Student: The target is a cupin domain-containing protein from Rhodobacterales: MPIQDDEPTLEFTTDLRAAFGLLTLTETKDLSERQKGELVYQLPDTGPSFWQAKPSVGWVEVKLALFTHNVHHYGLLMQTVYPGAAVREHAYNQLNEFFIITKGTARAALDGVEAIRPKGSVIVIGRNVWHWWGNAGEGDAQNFAVIDPPGVEGALALTGRLRT

The starting minibinder is: MDFWDLYMKMINEPPTIESIREFAKALKPAIEDKEKQYEEHKDKLSEVKRKIAEQLLKNARQKYDYLVEIAQ

The two are predicted to dock like this:
Amino acid sequence: MPIQDDEPTLEFTTDLRAAFGLLTLTETKDLSERQKGELVYQLPDTGPSFWQAKPSVGWVEVKLALFTHNVHHYGLLMQTVYPGAAVREHAYNQLNEFFIITKGTARAALDGVEAIRPKGSVIVIGRNVWHWWGNAGEGDAQNFAVIDPPGVEGALALTGRLRT
Amino acid sequence: MDFWDLYMKMINEPPTIESIREFAKALKPAIEDKEKQYEEHKDKLSEVKRKIAEQLLKNARQKYDYLVEIAQ
């Protein structure tokens, strides 16, 4: 094995993980408790949304559903995958996620095992599981995703194009 | 290597001071691009969406400053 020449690896401390949660809000004092709850219980037009870039193919919209809880336990987002579009294969070694198909029909693969996932399906993705999913139907396909720990939803927003 | 590829590297591999420096170098223009998008389109967003977007950009800047500080 090659020896790592220059620098020791850093431990993923709580502080370093928080730094990678790029867009998590820690300042919500201008919002009432009701407004904070509205952000958590996402209405269709409450939060900003973005046209997703990588790893998508075709039109994929990402809407951030959770911006701040003083606990920062989860990233919450919704994706809309238009006909012909998909989120290409990737894996995360430092996070877990699951998502529920909330509209339409998905096609998804976990470590190469592909299946059709109708509305109501729950897709659980552990660390280091290679996965992709896409729209298997003629209408929109949507999910609601939970990411633990949060962070990648912020990277999606930074790389995406703001939808007005 | 673009920002997304660097982000994926940072969360999938043990970080080092050098990799944090490389990530921070890519993060700054990603934030600046998003700031431009926000300024260009902010009048088309509701008050709640504007407030959220501004707080997100503020937090991204704070995280950038932190990463630069620990990476020198």

Where do they meet?

Tutor: The binder's first helix lies against target Phe20, Tyr92 and Val152 to Thr159. Its second runs toward target Thr164, and its third passes target Pro48, Phe67 and Ala19 to Glu27. All structures and binding changes here are computed, not measured. Each mutant is compared with the working design, the best so far.

Student: Binder His41 touches target Thr164. Should I prioritize H41Q?

Tutor: No particular reason; predicted binding is about unchanged. Gln keeps Thr164 and adds target Leu162, so either polar side chain seems to serve.

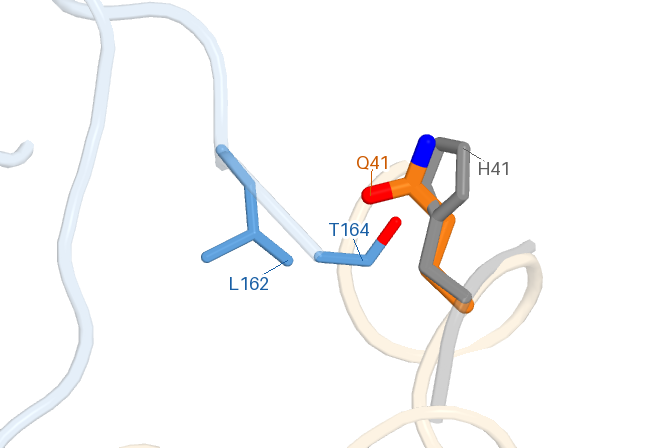
H41Q beside target Leu162 and Thr164, with the old side chain gray, the new orange and the target blue. Dashes in these pictures mark polar contacts in a single prediction; some don't hold up in repeat predictions, and the text doesn't count them.

Student: Binder Phe23 rests against target Phe20 and Leu22. Would F23H make the binder better?

Tutor: Probably not; it looks far worse, and no reliable complex is predicted. A polar ring likely suits this greasy patch poorly.

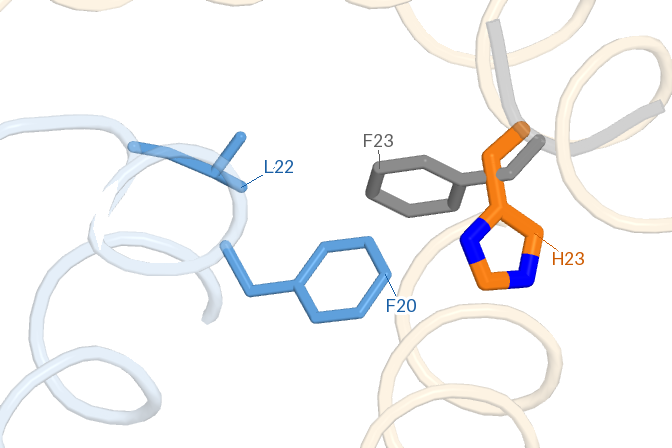
F23H overlaid on the earlier pose, with target Phe20 and Leu22.

Student: Binder Tyr7 hydrogen-bonds to the target backbone at Phe20, Gly151 and Val152. Ile20 grazes target Leu10 and Leu16, Phe23 meets target Phe20 and Leu22, and Leu67 meets target Ala19. Do Y7W, I20K, F23D and L67K together do anything to binding?

Tutor: Yes, they are predicted to weaken it greatly, leaving the placement uncertain. Losing the hydroxyl and putting charges on nonpolar surfaces could both hurt, but the blame can't be divided.

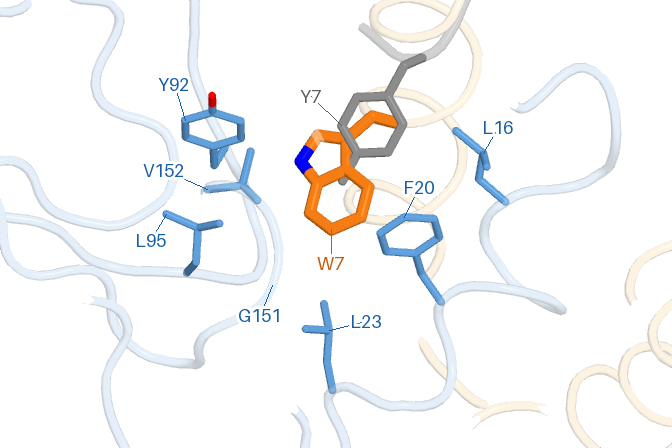
Y7W among target residues including Phe20, Gly151 and Val152.

Student: Besides Tyr7's backbone bonds, binder Phe3 contacts target Leu22, Ala155, Leu158 and Thr159, Gln55 touches target Leu25, and Lys58 pairs with target Glu27. Should I prioritize F3W, Y7I, Q55H and K58R combined?

Tutor: No; predicted binding falls sharply, with no trustworthy arrangement. Ile lacks Tyr's hydroxyl and Trp may crowd its site, though neither is tested alone.

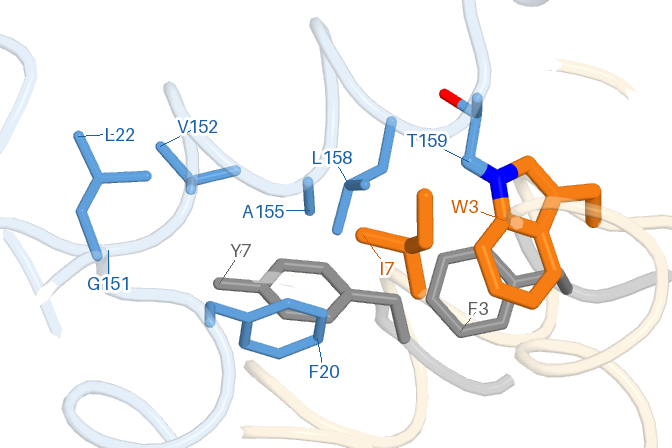
Y7I and F3W near target Phe20, Val152, Ala155 and Leu158.

Student: Binder Glu13 only brushes target Phe12 and Asn93. Would E13D improve things?

Tutor: Probably not; the prediction looks unchanged. Asp keeps the charge and stays peripheral, also skimming target Gln94.

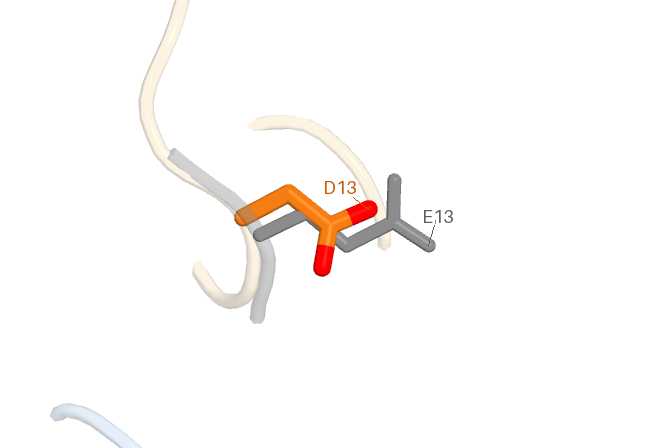
E13D, with no target residue close enough to draw.

Student: Binder Gln72 has no lasting target contact. Does Q72S do anything at all?

Tutor: Not really, it's computed to be neutral. Ser, at the chain's end, stays clear of the target too.

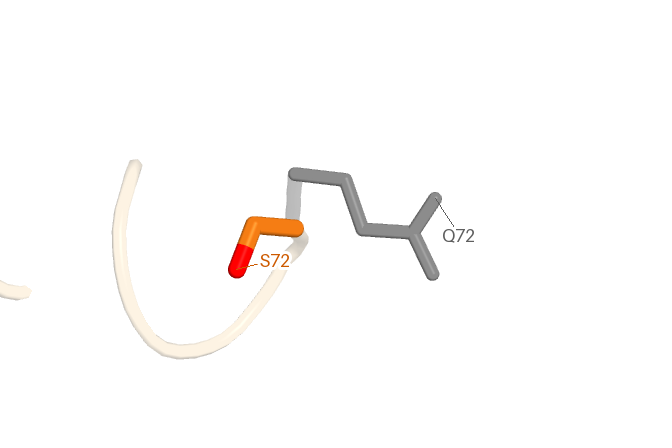
Q72S, with no target residue in drawing range.

Student: Binder Ala30 just reaches target Leu158. Is A30M worth prioritizing?

Tutor: Not particularly; expected binding holds level. Met reaches target Thr159, but binder Phe3 loses target Ala155, so gains and losses may cancel.

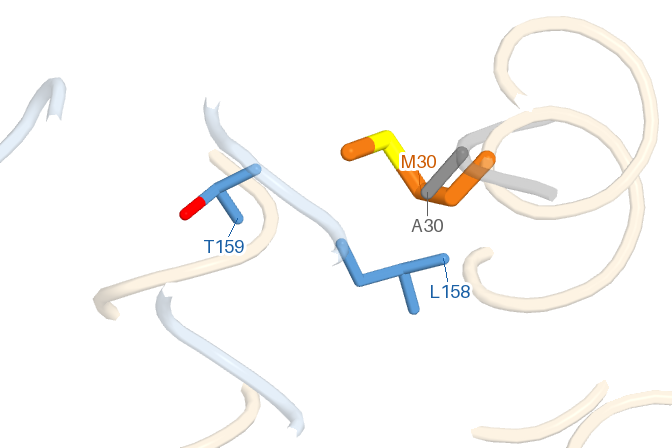
A30M beside target Leu158 and Thr159.

Student: Binder Ile52 sits against target Leu39 and Pro48. Would I52Y make a better binder?

Tutor: Probably not; it looks much the same in the prediction. Tyr meets target Pro48, Leu64 and Phe67, so a ring apparently fits without adding anything overall.

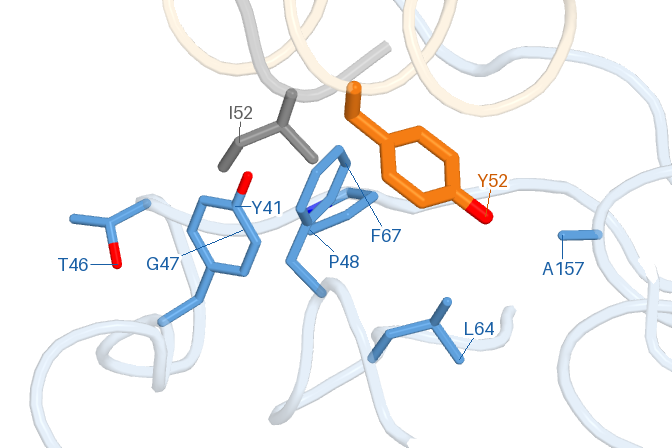
I52Y near target Pro48, Leu64 and Phe67.

Student: Binder Lys49 lies along target Asp45 and Gly47. Does K49E affect binding?

Tutor: Yes, it is predicted to strengthen it greatly, and this becomes the working design. Glu lies against target Gly47 and Pro48. With no new salt bridge, the contacts don't explain the gain. Acidic residues often stabilize a helix's beginning, which may help here.

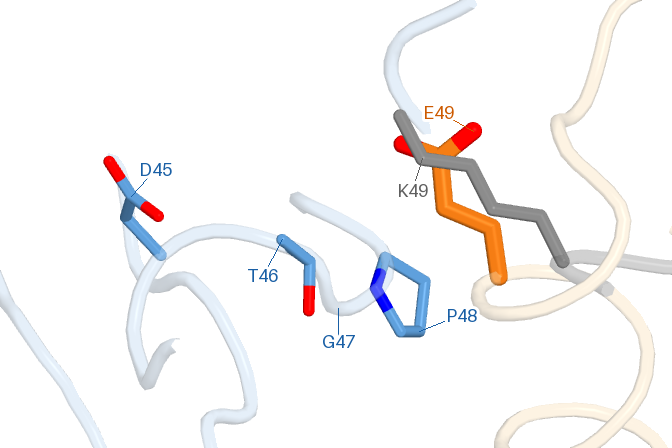
K49E along the target loop from Asp45 to Pro48.

Student: Binder Pro14 touches target Thr9, Leu45 grazes target Leu162 and Arg163, Glu49 meets target Gly47 and Pro48, and Asn59 now hydrogen-bonds to target Asn70. Should I prioritize P14E, L45F, E49V and N59E together?

Tutor: No, deprioritize them; predicted binding drops steeply. Glu14 skims target Thr13, Phe45 meets target Leu162, Val49 target Thr46, and Glu59 target Leu23. Binder Pro15 loses its backbone bond to target Leu10. Removing Pro14 may loosen that loop, and giving up Glu49 is also suspect.

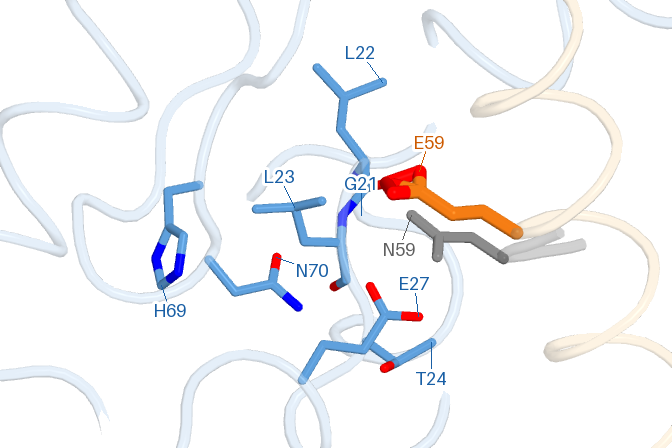
N59E near target Leu23, Thr24 and Asn70.

Student: Binder Phe3 covers target Ala155, Leu158 and Thr159, Leu27 brushes target Leu158, Lys58 now lacks a steady partner, and Leu67 touches target Ala19 and Phe20. Would F3L, L27Q, K58F and L67Y be an improvement?

Tutor: Probably not; they look far worse, with no dependable complex predicted. Shrinking Phe3 and making position 27 polar could weaken a nonpolar cluster, but no change is isolated.

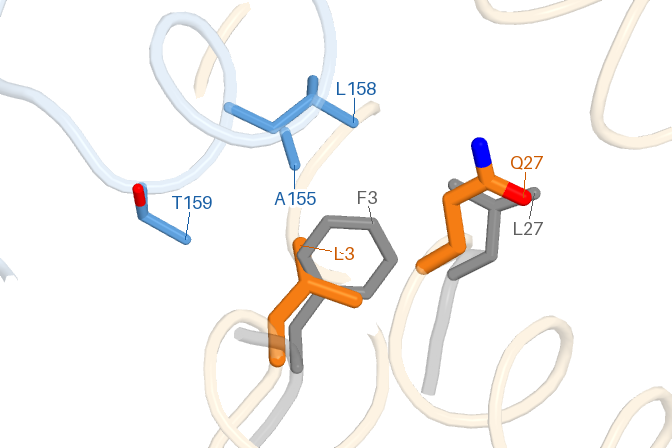
F3L and L27Q near target Ala155, Leu158 and Thr159.

Student: Binder Met10 leans on target Phe20. Does M10Y do anything?

Tutor: Yes, it weakens predicted binding. Tyr still meets Phe20, but the adjoining binder loop loses target Thr9 and its backbone bond to target Leu10. The stiffer, bulkier ring may displace that segment.

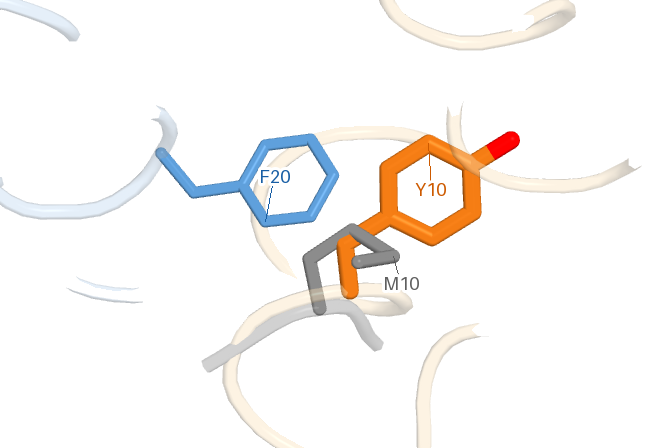
M10Y beside target Phe20.

Student: Binder Lys44 contacts target Thr164. Should K44Y be a priority?

Tutor: No; expected binding falls a long way. Tyr finds no steady partner, and binder Val48 and Ile52 lose target Thr46 and Pro48. Perhaps flexible Lys fits this edge better than a ring.

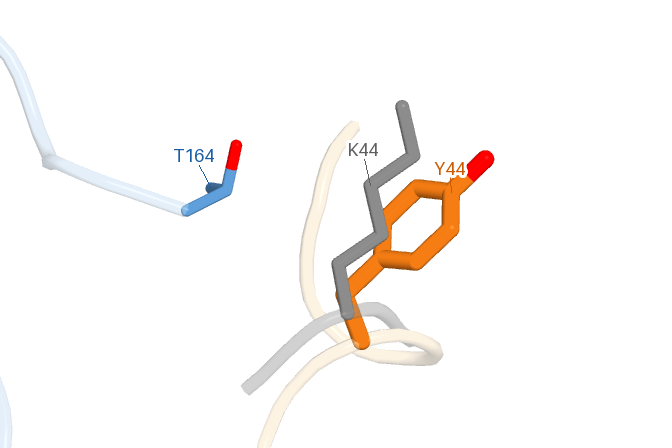
K44Y near target Thr164.

Student: Binder Leu27 only skims target Leu158. Would L27E make the binder better?

Tutor: Probably not; the prediction is far worse. Glu skims the same residue, so contacts explain little. A charge here may be poorly solvated or disturb the binder's own core.

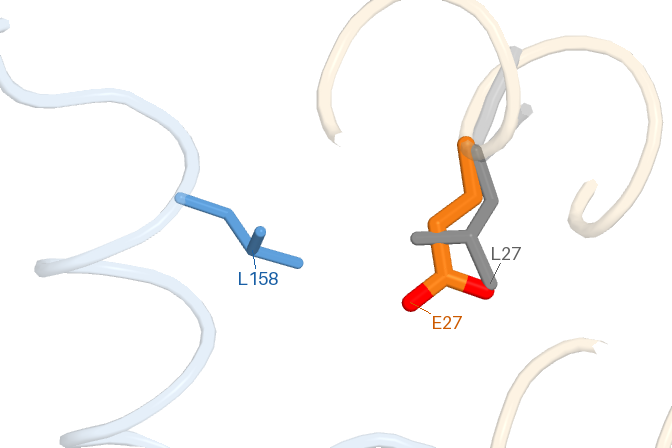
L27E near target Leu158.

Student: Binder Ile52 now touches target Pro48, Leu66 and Phe67. Does I52T change binding?

Tutor: Yes, it strengthens predicted binding and joins K49E in the working design. Thr meets target Pro48, Leu64 and Phe67, while binder Val48 gains target Gln42. The helix may settle better, but since bulky Tyr was tolerated earlier, simple crowding is an incomplete explanation.

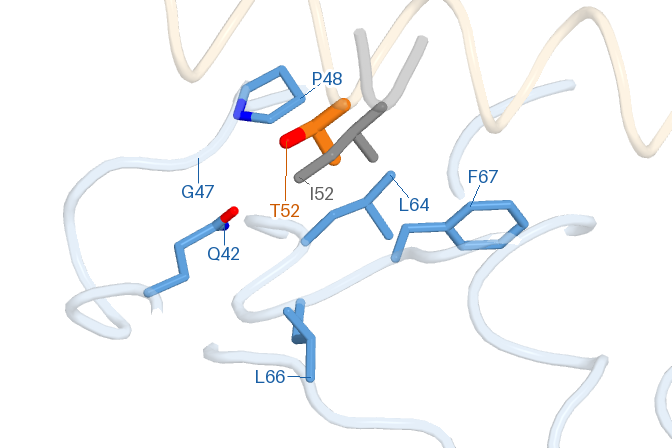
I52T near target Pro48, Leu64, Leu66 and Phe67.

Student: Binder Glu49 lies against target Gly47 and Pro48. Should I prioritize E49I?

Tutor: No, deprioritize it; computed binding falls sharply. Ile keeps Gly47 but loses Pro48. Like Val earlier, it is uncharged and branches near the backbone, which may suit this helix position poorly.

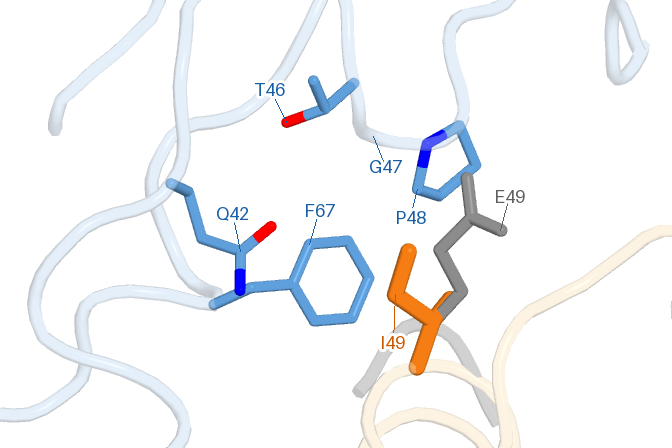
E49I near target Gly47 and Pro48, with the old binder overlaid on the new pose.

Student: Binder Lys63 touches target Gly21. Would K63F make a better binder?

Tutor: Probably not; it looks far worse in the prediction. Phe reaches target Ala19 and Phe20, but the binder shifts, and its Pro15 and Ile20 lose that Phe20. The ring may compete for the same surface.

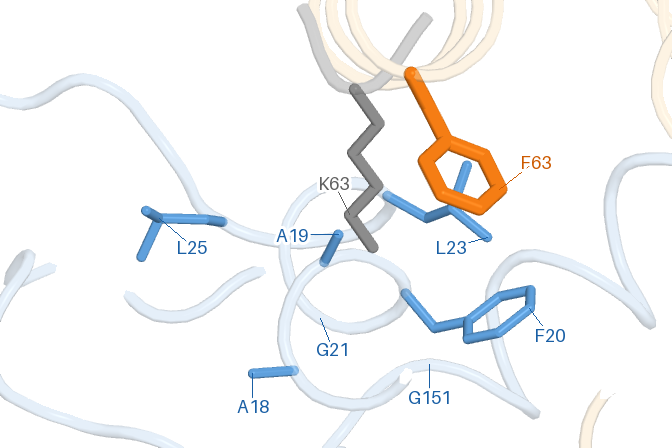
K63F near target Ala19, Phe20 and Gly21.

Student: Binder Lys9 has no steady partner, Ala53 grazes target Pro48, Asn59 now touches target Phe67, and Lys63 meets target Gly21. Do K9I, A53V, N59D and K63F together do anything?

Tutor: Yes, they strengthen predicted binding, and all enter the working design. Ile9 stays clear of the target, Val53 rests on target Pro48, Asp59 brushes target Leu23 and Thr24, and Phe63 covers target Ala19, Phe20 and Leu23. Since K63F alone fared badly, its companions presumably accommodate or outweigh it, though which matters is unknown.

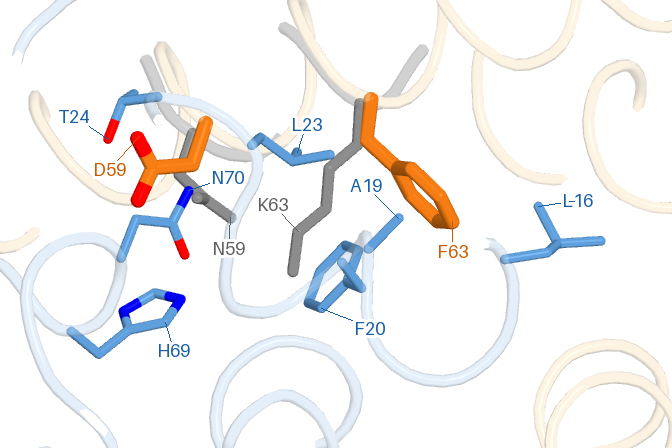
K63F and N59D near target Ala19, Phe20, Leu23 and Thr24.

Student: Which design is best overall?

Tutor: The one carrying K9I, K49E, I52T, A53V, N59D and K63F. It is predicted to bind far better than the start, with a confidently modelled interface.

Its sequence is: MDFWDLYMIMINEPPTIESIREFAKALKPAIEDKEKQYEEHKDKLSEVERKTVEQLLKDARQFYDYLVEIAQ

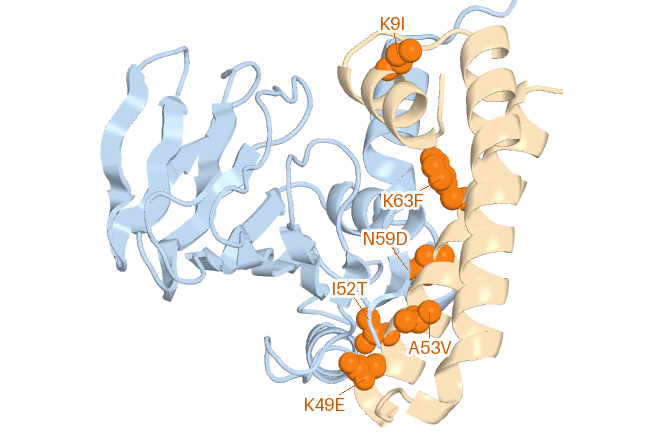
The final complex, target pale blue and binder pale orange, with side chains that differ from the start as orange spheres.

Student: So what does this target want from a binder?

Tutor: The predictions favor an aromatic first helix, with binder Phe3, Trp4 and Tyr7 against the target's Val152 to Thr159 stretch and Tyr7 bonding to its backbone. Binder Asp2 and Asp5 pair with target Lys54, Met8 and Ile11 cover target Tyr92, and Asn12, Lys34 and Gln37 bond to target backbone. These persist throughout, though none is tested singly.

Single changes give firmer guidance. Near target Pro48, the predictions favor Glu at binder position 49 and Thr at 52. They also favor keeping flexible Met10 and Lys44 and nonpolar Phe23 and Leu27, while positions 13, 30, 41 and 72 tolerate the changes tried. They argue against Tyr at 10 or 44, polar replacements at 23 or 27, and Ile at 49. Phe63 over target Ala19 and Phe20 is favored only as tested alongside Ile9, Val53 and Asp59.